Side-chain swaps in a minibinder against a plectin/eS10 domain protein

The target was a plectin/eS10 N-terminal domain-containing protein from Tubulinosematidae.

Target sequence: MRRIKTEHILLMKKHLAEKNGIVVEDIVKGNHPVLNIPNLDVMCFCKSLEGKGMAKKTHVWKHSFYTLTKEGIIKLREELSYDVVLSVNLEQTANLNEETAIIN

Starting binder sequence: SKIRRIKRLIKVGIRMIEKEGEDKNLIILWLEYILVMIEKKKKKKAAKSMQNVIEALKSGSYSSDELAKMLYKVLKELN

Here is the predicted structure of the unmutated complex.
Amino acid sequence: MRRIKTEHILLMKKHLAEKNGIVVEDIVKGNHPVLNIPNLDVMCFCKSLEGKGMAKKTHVWKHSFYTLTKEGIIKLREELSYDVVLSVNLEQTANLNEETAIIN
Amino acid sequence: SKIRRIKRLIKVGIRMIEKEGEDKNLIILWLEYILVMIEKKKKKKAAKSMQNVIEALKSGSYSSDELAKMLYKVLKELN
């Protein structure tokens, strides 16, 4: 499994949650023109969604559309909500630890 | 060369609009993808015209022929 940066995953999840789909060129090089992240990251993430039944692939001249299924929309929005909550909790925990160290 | 590629993508969009049974949401995704590329080339007139096509498509008030003519205008403005 390709390791994709958390910030890139979040950008892709937000885009998909807003548009219910994404267009990606069928080429492994370069960056996605909308998200400005590696095209390979988008391809790998979307192929993972397809494998989970969360997205369907449609091919149009040298590009792939990945559109969310009804189940994919629900699951992706749940995942996005969890990712945002986890980020806030980790940030708040780090701030509290920093304040405790200063007091000591 | 980048403009030539954008023009090719727009022609694909015209074929999608003319194709019976094509999902409107797929066409919107395609045109929005192209719009970002037009904006990156700083083609302001063409970008505005493409925005108008996308809004017209979303409205559902325009025929396929009308939408295609609007896209040919975008092609002309990229020259």
């Amino acid at each position: 499994m390709r390791r994709i940066k958390t910030e890139h995953i979040l950008l892709m999840k937000k885009h998909l949650a807003e548009k219910n789909g994404i267009v990606v060129e069928d080429i492994v090089k370069g960056n996605h023109p909308v998200l400005n992240i590696p095209n390979l990251d988008v391809m790998c993430f979307c192929k993972s969604l397809e494998g989970k039944g969360m997205a369907k692939k449609t091919h149009v001249w040298k590009h792939s559309f990945y559109t969310l299924t009804k189940e994919g929309i629900i699951k992706l929005r749940e995942e996005l909500s969890y990712d945002v909550v986890l980020s806030v909790n980790l940030e708040q925990t780090a701030n509290l630890n920093e304040e405790t160290a200063i007091i000591n | 060369s980048k403009i030539r590629r954008i023009k090719r993508l727009i022609k694909v969009g015209i074929r999608m609009i003319e194709k019976e049974g094509e999902d409107k949401n797929l066409i919107i995704l395609w045109l929005e993808y192209i719009l970002v590329m037009i904006e990156k080339k700083k083609k302001k007139k063409a970008a505005k015209s493409m925005q108008n096509v996308i809004e017209a498509l979303k409205s559902g008030s325009y025929s396929s022929d009308e939408l295609a003519k609007m896209l040919y205008k975008v092609l002309k403005e990229l020259n």

Nothing was measured at the bench; all structures and all effects on binding are model predictions.

The first variant, R5I + L29A, gave a large predicted loss against the starting design. In the binder's first helix, R5 had formed a salt bridge with target E25, whereas isoleucine only grazed target W61. In the second helix, L29 had rested against target G21 and F65, and the smaller alanine kept only F65. Either the missing charge pair or the thinner packing could have been responsible, and the starting design was retained.

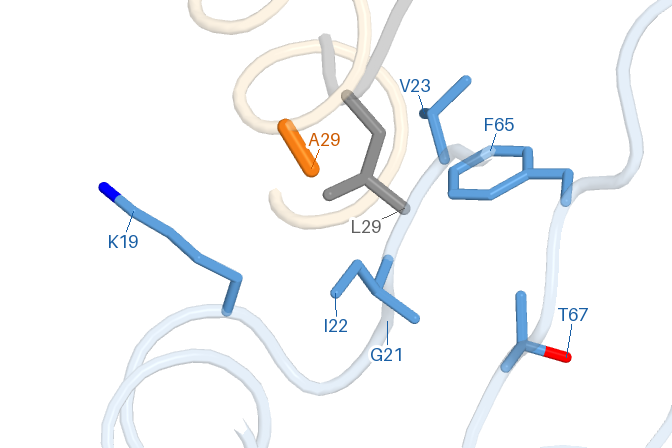
Binder swap L29A near target G21 and F65, with the old side chain in gray, the new one in orange and target residues in blue. The close-ups each come from a single predicted structure, whose polar contacts are dashed; the text follows the consensus of the predictions, so the two can differ.

M16V, in the first helix, was disfavored by the calculation. Methionine had reached target F65, while valine made no lasting contact. A short, branched side chain probably could not span the distance to that aromatic ring.

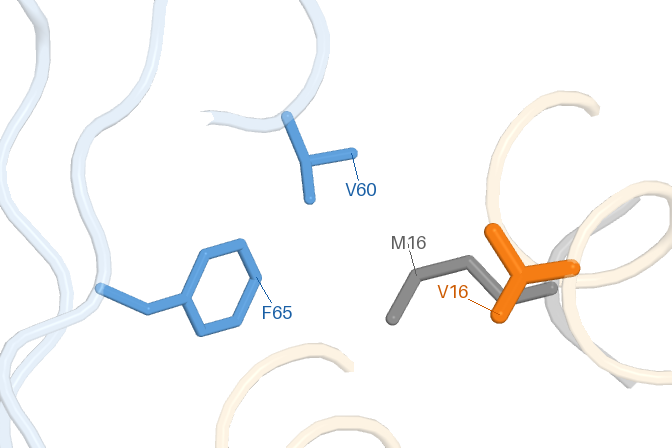
Binder swap M16V, shown with target V60 and F65.

For V12Q + E32T, the predicted effect was strongly negative. Glutamine kept the first-helix contact of V12 with target W61 and added V60, but brought a polar amide to a largely nonpolar patch. Threonine gave up the salt bridge from second-helix E32 to target K19, and binder K40 lost its hydrogen bond to target N36. Both swaps plausibly carried a cost.

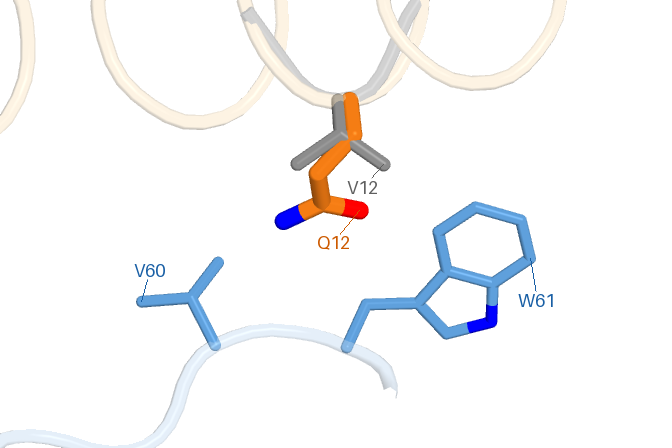
Binder swap V12Q beside target V60 and W61.

R5Q + L29V produced a predicted loss. Uncharged glutamine lay against target W61 instead of pairing with E25, and valine touched target K19 and F65 instead of G21 and F65. New contacts elsewhere, including binder L26 with target T67, did not compensate. As in the first variant, removing the charge and shortening the leucine could not be judged separately.

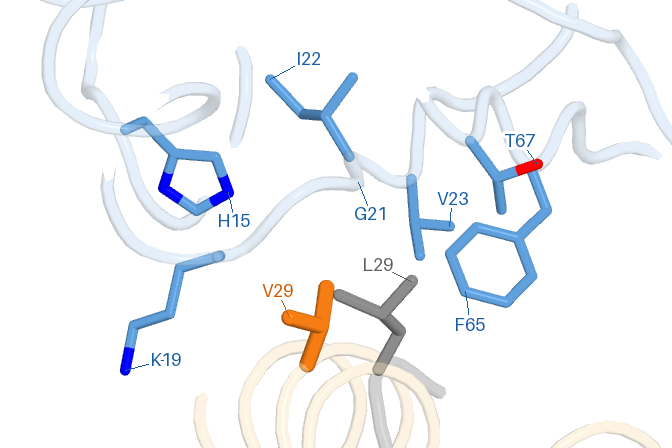
Binder swap L29V among target K19, G21 and F65.

The calculation disfavored V12Y. Tyrosine touched both target V60 and W61, where valine had touched only W61, so the contacts alone did not explain the result. The ring may have been too bulky for this site: touching more of a target need not mean fitting it better.

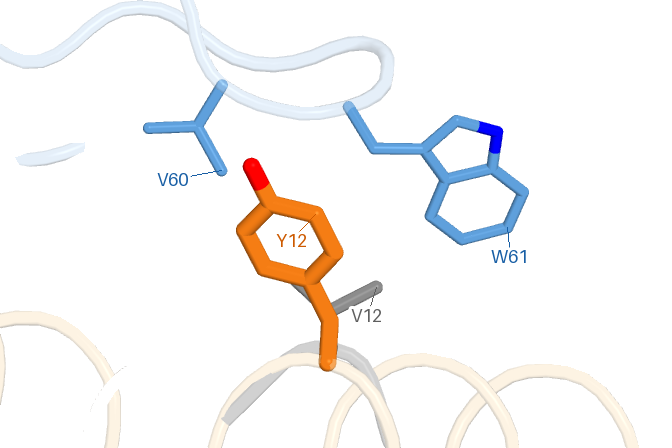
Binder swap V12Y next to target V60 and W61.

E20P + M37L brought a predicted gain. Binder position 20, in a loop, had no lasting target contact as either glutamate or proline. In the second helix, M37 had only brushed target P33, and leucine settled against its nonpolar ring. Firmer packing may have helped, as may a loop stiffened by proline. Both swaps were carried forward in the best design so far.

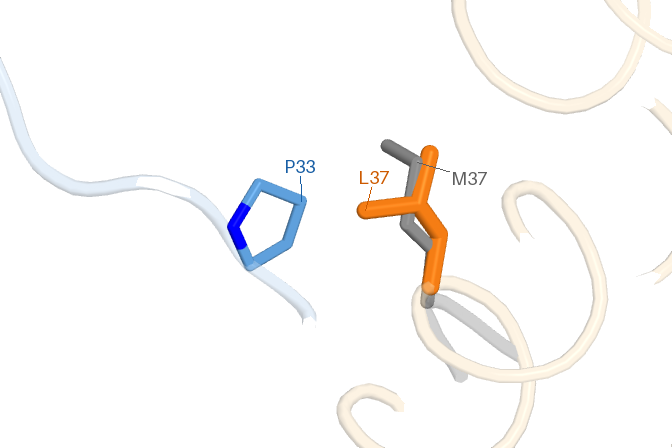
Binder swap M37L with target P33.

Against this new reference, R5P + E32K had a negative predicted effect. R5 had been engaging target E25 through its salt bridge and H63 through a hydrogen bond; proline did neither, and it also tends to disturb helices. Lysine at binder position 32 replaced the attraction to target K19 with a nearby like charge. Losing these complementary charges was a likely cause.

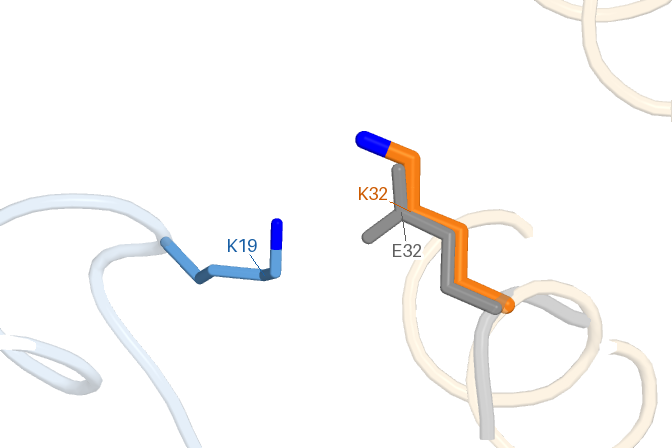
Binder swap E32K near target K19.

A large predicted loss followed V12L + L37M. Leucine, though bigger than valine, made only glancing contact with target W61, and the restored methionine did not hold onto target P33. Binder M16 also came away from target V60 and F65. Perhaps the larger residue at position 12 shifted the first helix, though the reversal at 37 could also have contributed.

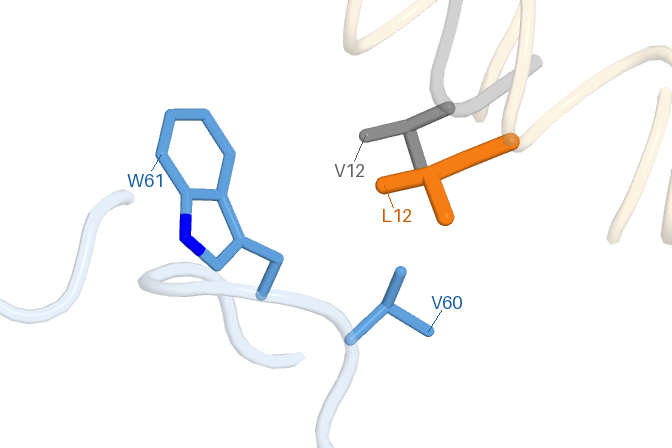
Binder swap V12L alongside target V60 and W61.

M16Y + V36M was strongly disfavored by the calculation. Tyrosine lost the methionine's contacts with target V60 and F65. In the second helix, M36 kept the valine's contact with target V34 and reached H15, but binder K40 lost its contact with target P33 and its hydrogen bond to N36. Either enlarged side chain may have unsettled the fit.

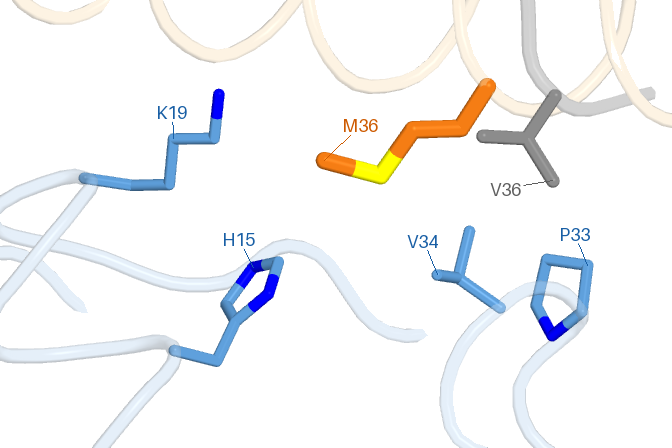
Binder swap V36M with target H15, P33 and V34.

The predicted effect of N25L was positive. Asparagine at this second-helix position had made no persistent contact, whereas leucine lay against target N20 and T67. Even polar residues offer carbon surface, and covering it probably extended the interface usefully. The gain came although binder M16 left target V60 and F65 and binder K58, in the third helix, approached the like-charged target K19. N25L joined the best design so far.

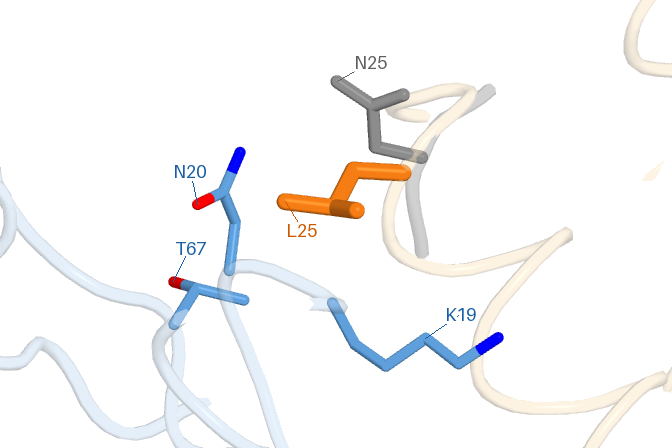
Binder swap N25L near target K19, N20 and T67.

V36T left predicted binding essentially unchanged. Threonine has nearly the shape of valine and kept the same contacts with target P33 and V34, suggesting that a small, branched side chain sufficed even with a hydroxyl. Valine stayed.

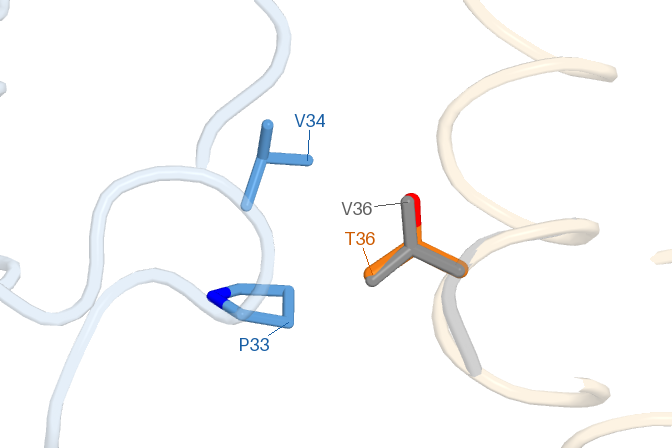
Binder swap V36T beside target P33 and V34.

R5D + Y33P led to a large predicted loss. The model could no longer place the binder reliably, so no new contacts could be read. Previously, R5 had engaged target E25 and H63, and second-helix Y33 had lain against target V23, P33 and H63. Aspartate could repel E25, while proline removed the aromatic ring and could kink the helix.

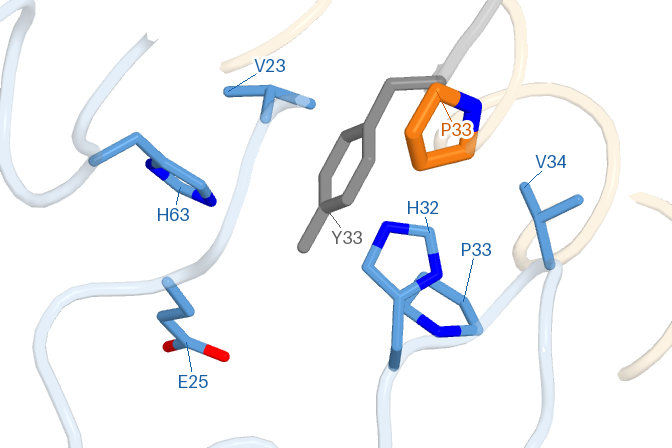
Binder swap Y33P among target V23, P33 and H63.

The calculation was indifferent to R5K. Lysine preserved the salt bridge with target E25 but dropped the hydrogen bond to H63. This suggested that the positive charge mattered more than arginine's additional hydrogen bonding. The swap was not adopted.

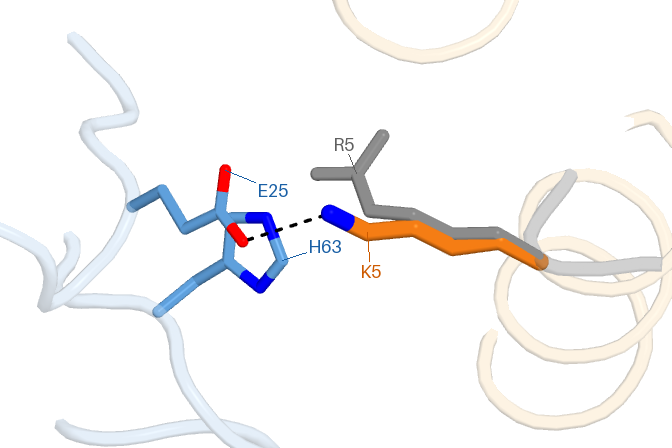
Binder swap R5K with target E25 and H63.

With Y33V + V36T came a large predicted loss. Valine at binder position 33 retained target V23 but no longer reached P33 or H63, while threonine preserved the contacts of V36. Since V36T alone had been neutral in the same design, Y33V was the likely cause. The broad tyrosine ring apparently bridged a surface that valine could not cover.

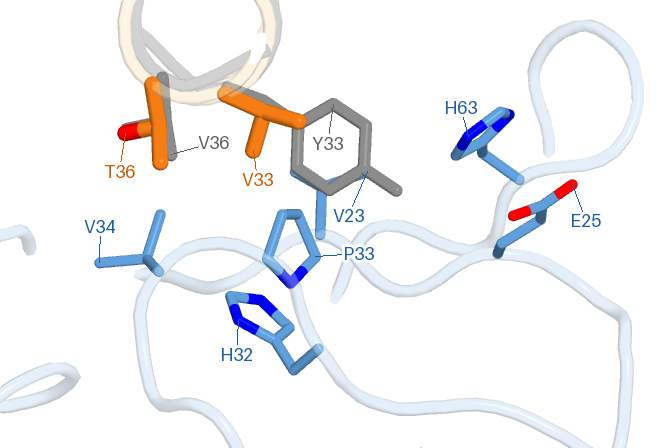
Binder swaps Y33V + V36T, shown with target V23, P33, V34 and H63.

R8M, in the first helix, made no appreciable difference to predicted binding. Methionine lay against target W61 as arginine had, and a new hydrogen bond from binder Y33 to target H63 brought no evident benefit. Arginine had probably been contributing through its carbon chain rather than its charge.

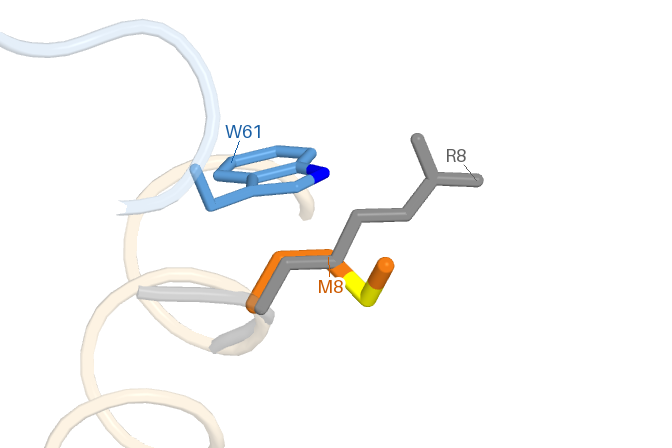
Binder swap R8M next to target W61.

For R8D, too, the predicted effect was neutral. Aspartate still touched target W61 despite being shorter and oppositely charged. Position 8 therefore seemed to ask little of either length or charge, and R8 remained in place.

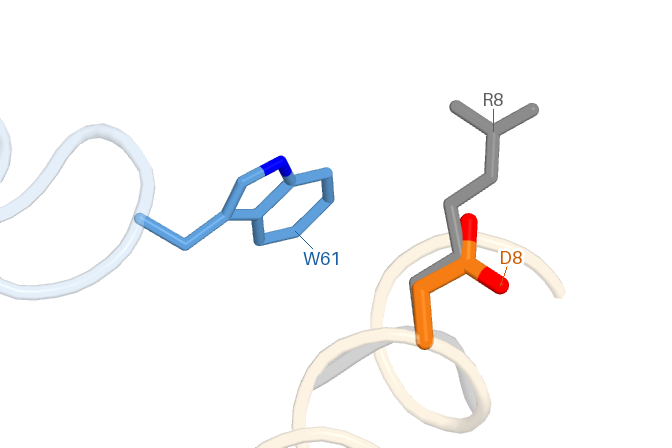
Binder swap R8D next to target W61.

L9F + L25Y registered a predicted loss. In the first helix, phenylalanine kept the leucine's contact with target W61 and added H63. Tyrosine kept target N20 and T67 and hydrogen-bonded to the backbone of K19, N20 and G21. However, binder E32 lost its packing against target K19, and binder V36 left target P33. The larger rings may have gained local contacts at the expense of the overall fit.

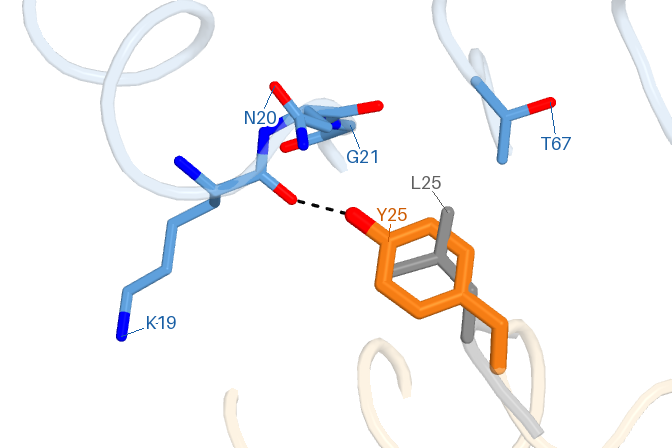
Binder swap L25Y among target K19, N20, G21 and T67.

L25I + L37F was disfavored by the calculation. Isoleucine lost target N20 and only skimmed T67, perhaps because it branches closer to the backbone than leucine. Phenylalanine still met target P33, but binder K40 lost both its packing against that proline and its hydrogen bond to target N36. Either change could have accounted for the result.

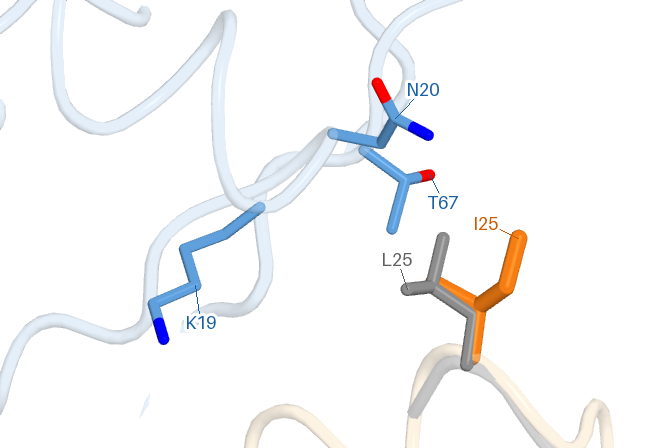
Binder swap L25I near target N20 and T67.

R8K + L29I yielded neither a predicted gain nor a loss. Lysine maintained the contact with target W61. Isoleucine kept target G21 and F65 and added I22 and V23, while binder E32 lost its packing against target K19. Position 29 appeared to accept another nonpolar residue of leucine's size, but neither swap was kept.

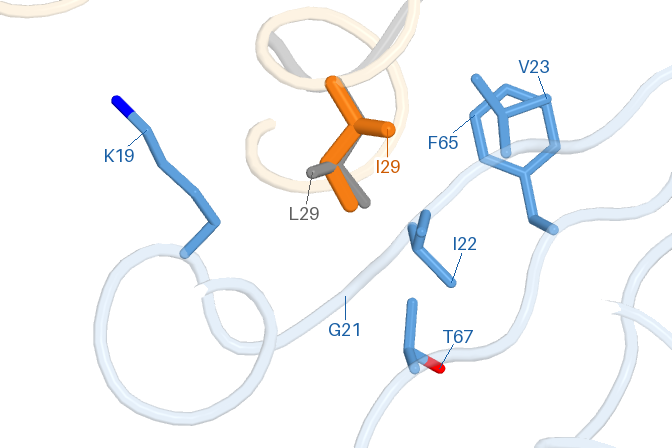
Binder swap L29I with target G21, I22, V23 and F65.

The best design overall carried E20P + N25L + M37L. It showed a predicted gain over the start, and its interface was modelled with confidence.

Final binder sequence: SKIRRIKRLIKVGIRMIEKPGEDKLLIILWLEYILVLIEKKKKKKAAKSMQNVIEALKSGSYSSDELAKMLYKVLKELN

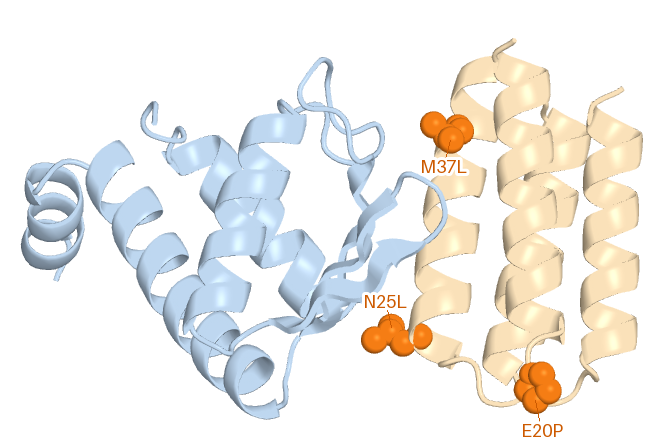
The whole final complex, with the target in pale blue, the binder in pale orange and the side chains that differ from the start as orange spheres.

The predictions favored a largely nonpolar interface carried by the binder's first two helices. In the second, L26, L29, W30 and Y33 together covered target G21, V23, P33, H63 and F65. The large ring at binder position 33 appeared especially important, while position 29 suited leucine or isoleucine. Leucine was preferred at 25, against target N20 and T67, and at 37, against target P33, although only the former was tested alone. Position 36 accepted valine or threonine.

In the first helix, binder positions 8, 9 and 12 met target W61. Position 8 tolerated varied chemistry, whereas every variant with something larger than valine at 12 was disfavored. Methionine remained the best residue tried at 16, even though its target contacts were absent from the final model.

Among polar contacts, the predictions favored arginine or lysine at binder position 5 opposite target E25, glutamate at 32 opposite target K19, and keeping binder K40 hydrogen-bonded to target N36 and the backbone of P33. The changes to avoid, most of them seen only in paired swaps, were removing or reversing the charges at 5 and 32, putting proline into the contacting helices, shrinking positions 29 or 33, and adding bulk merely to touch more of the target.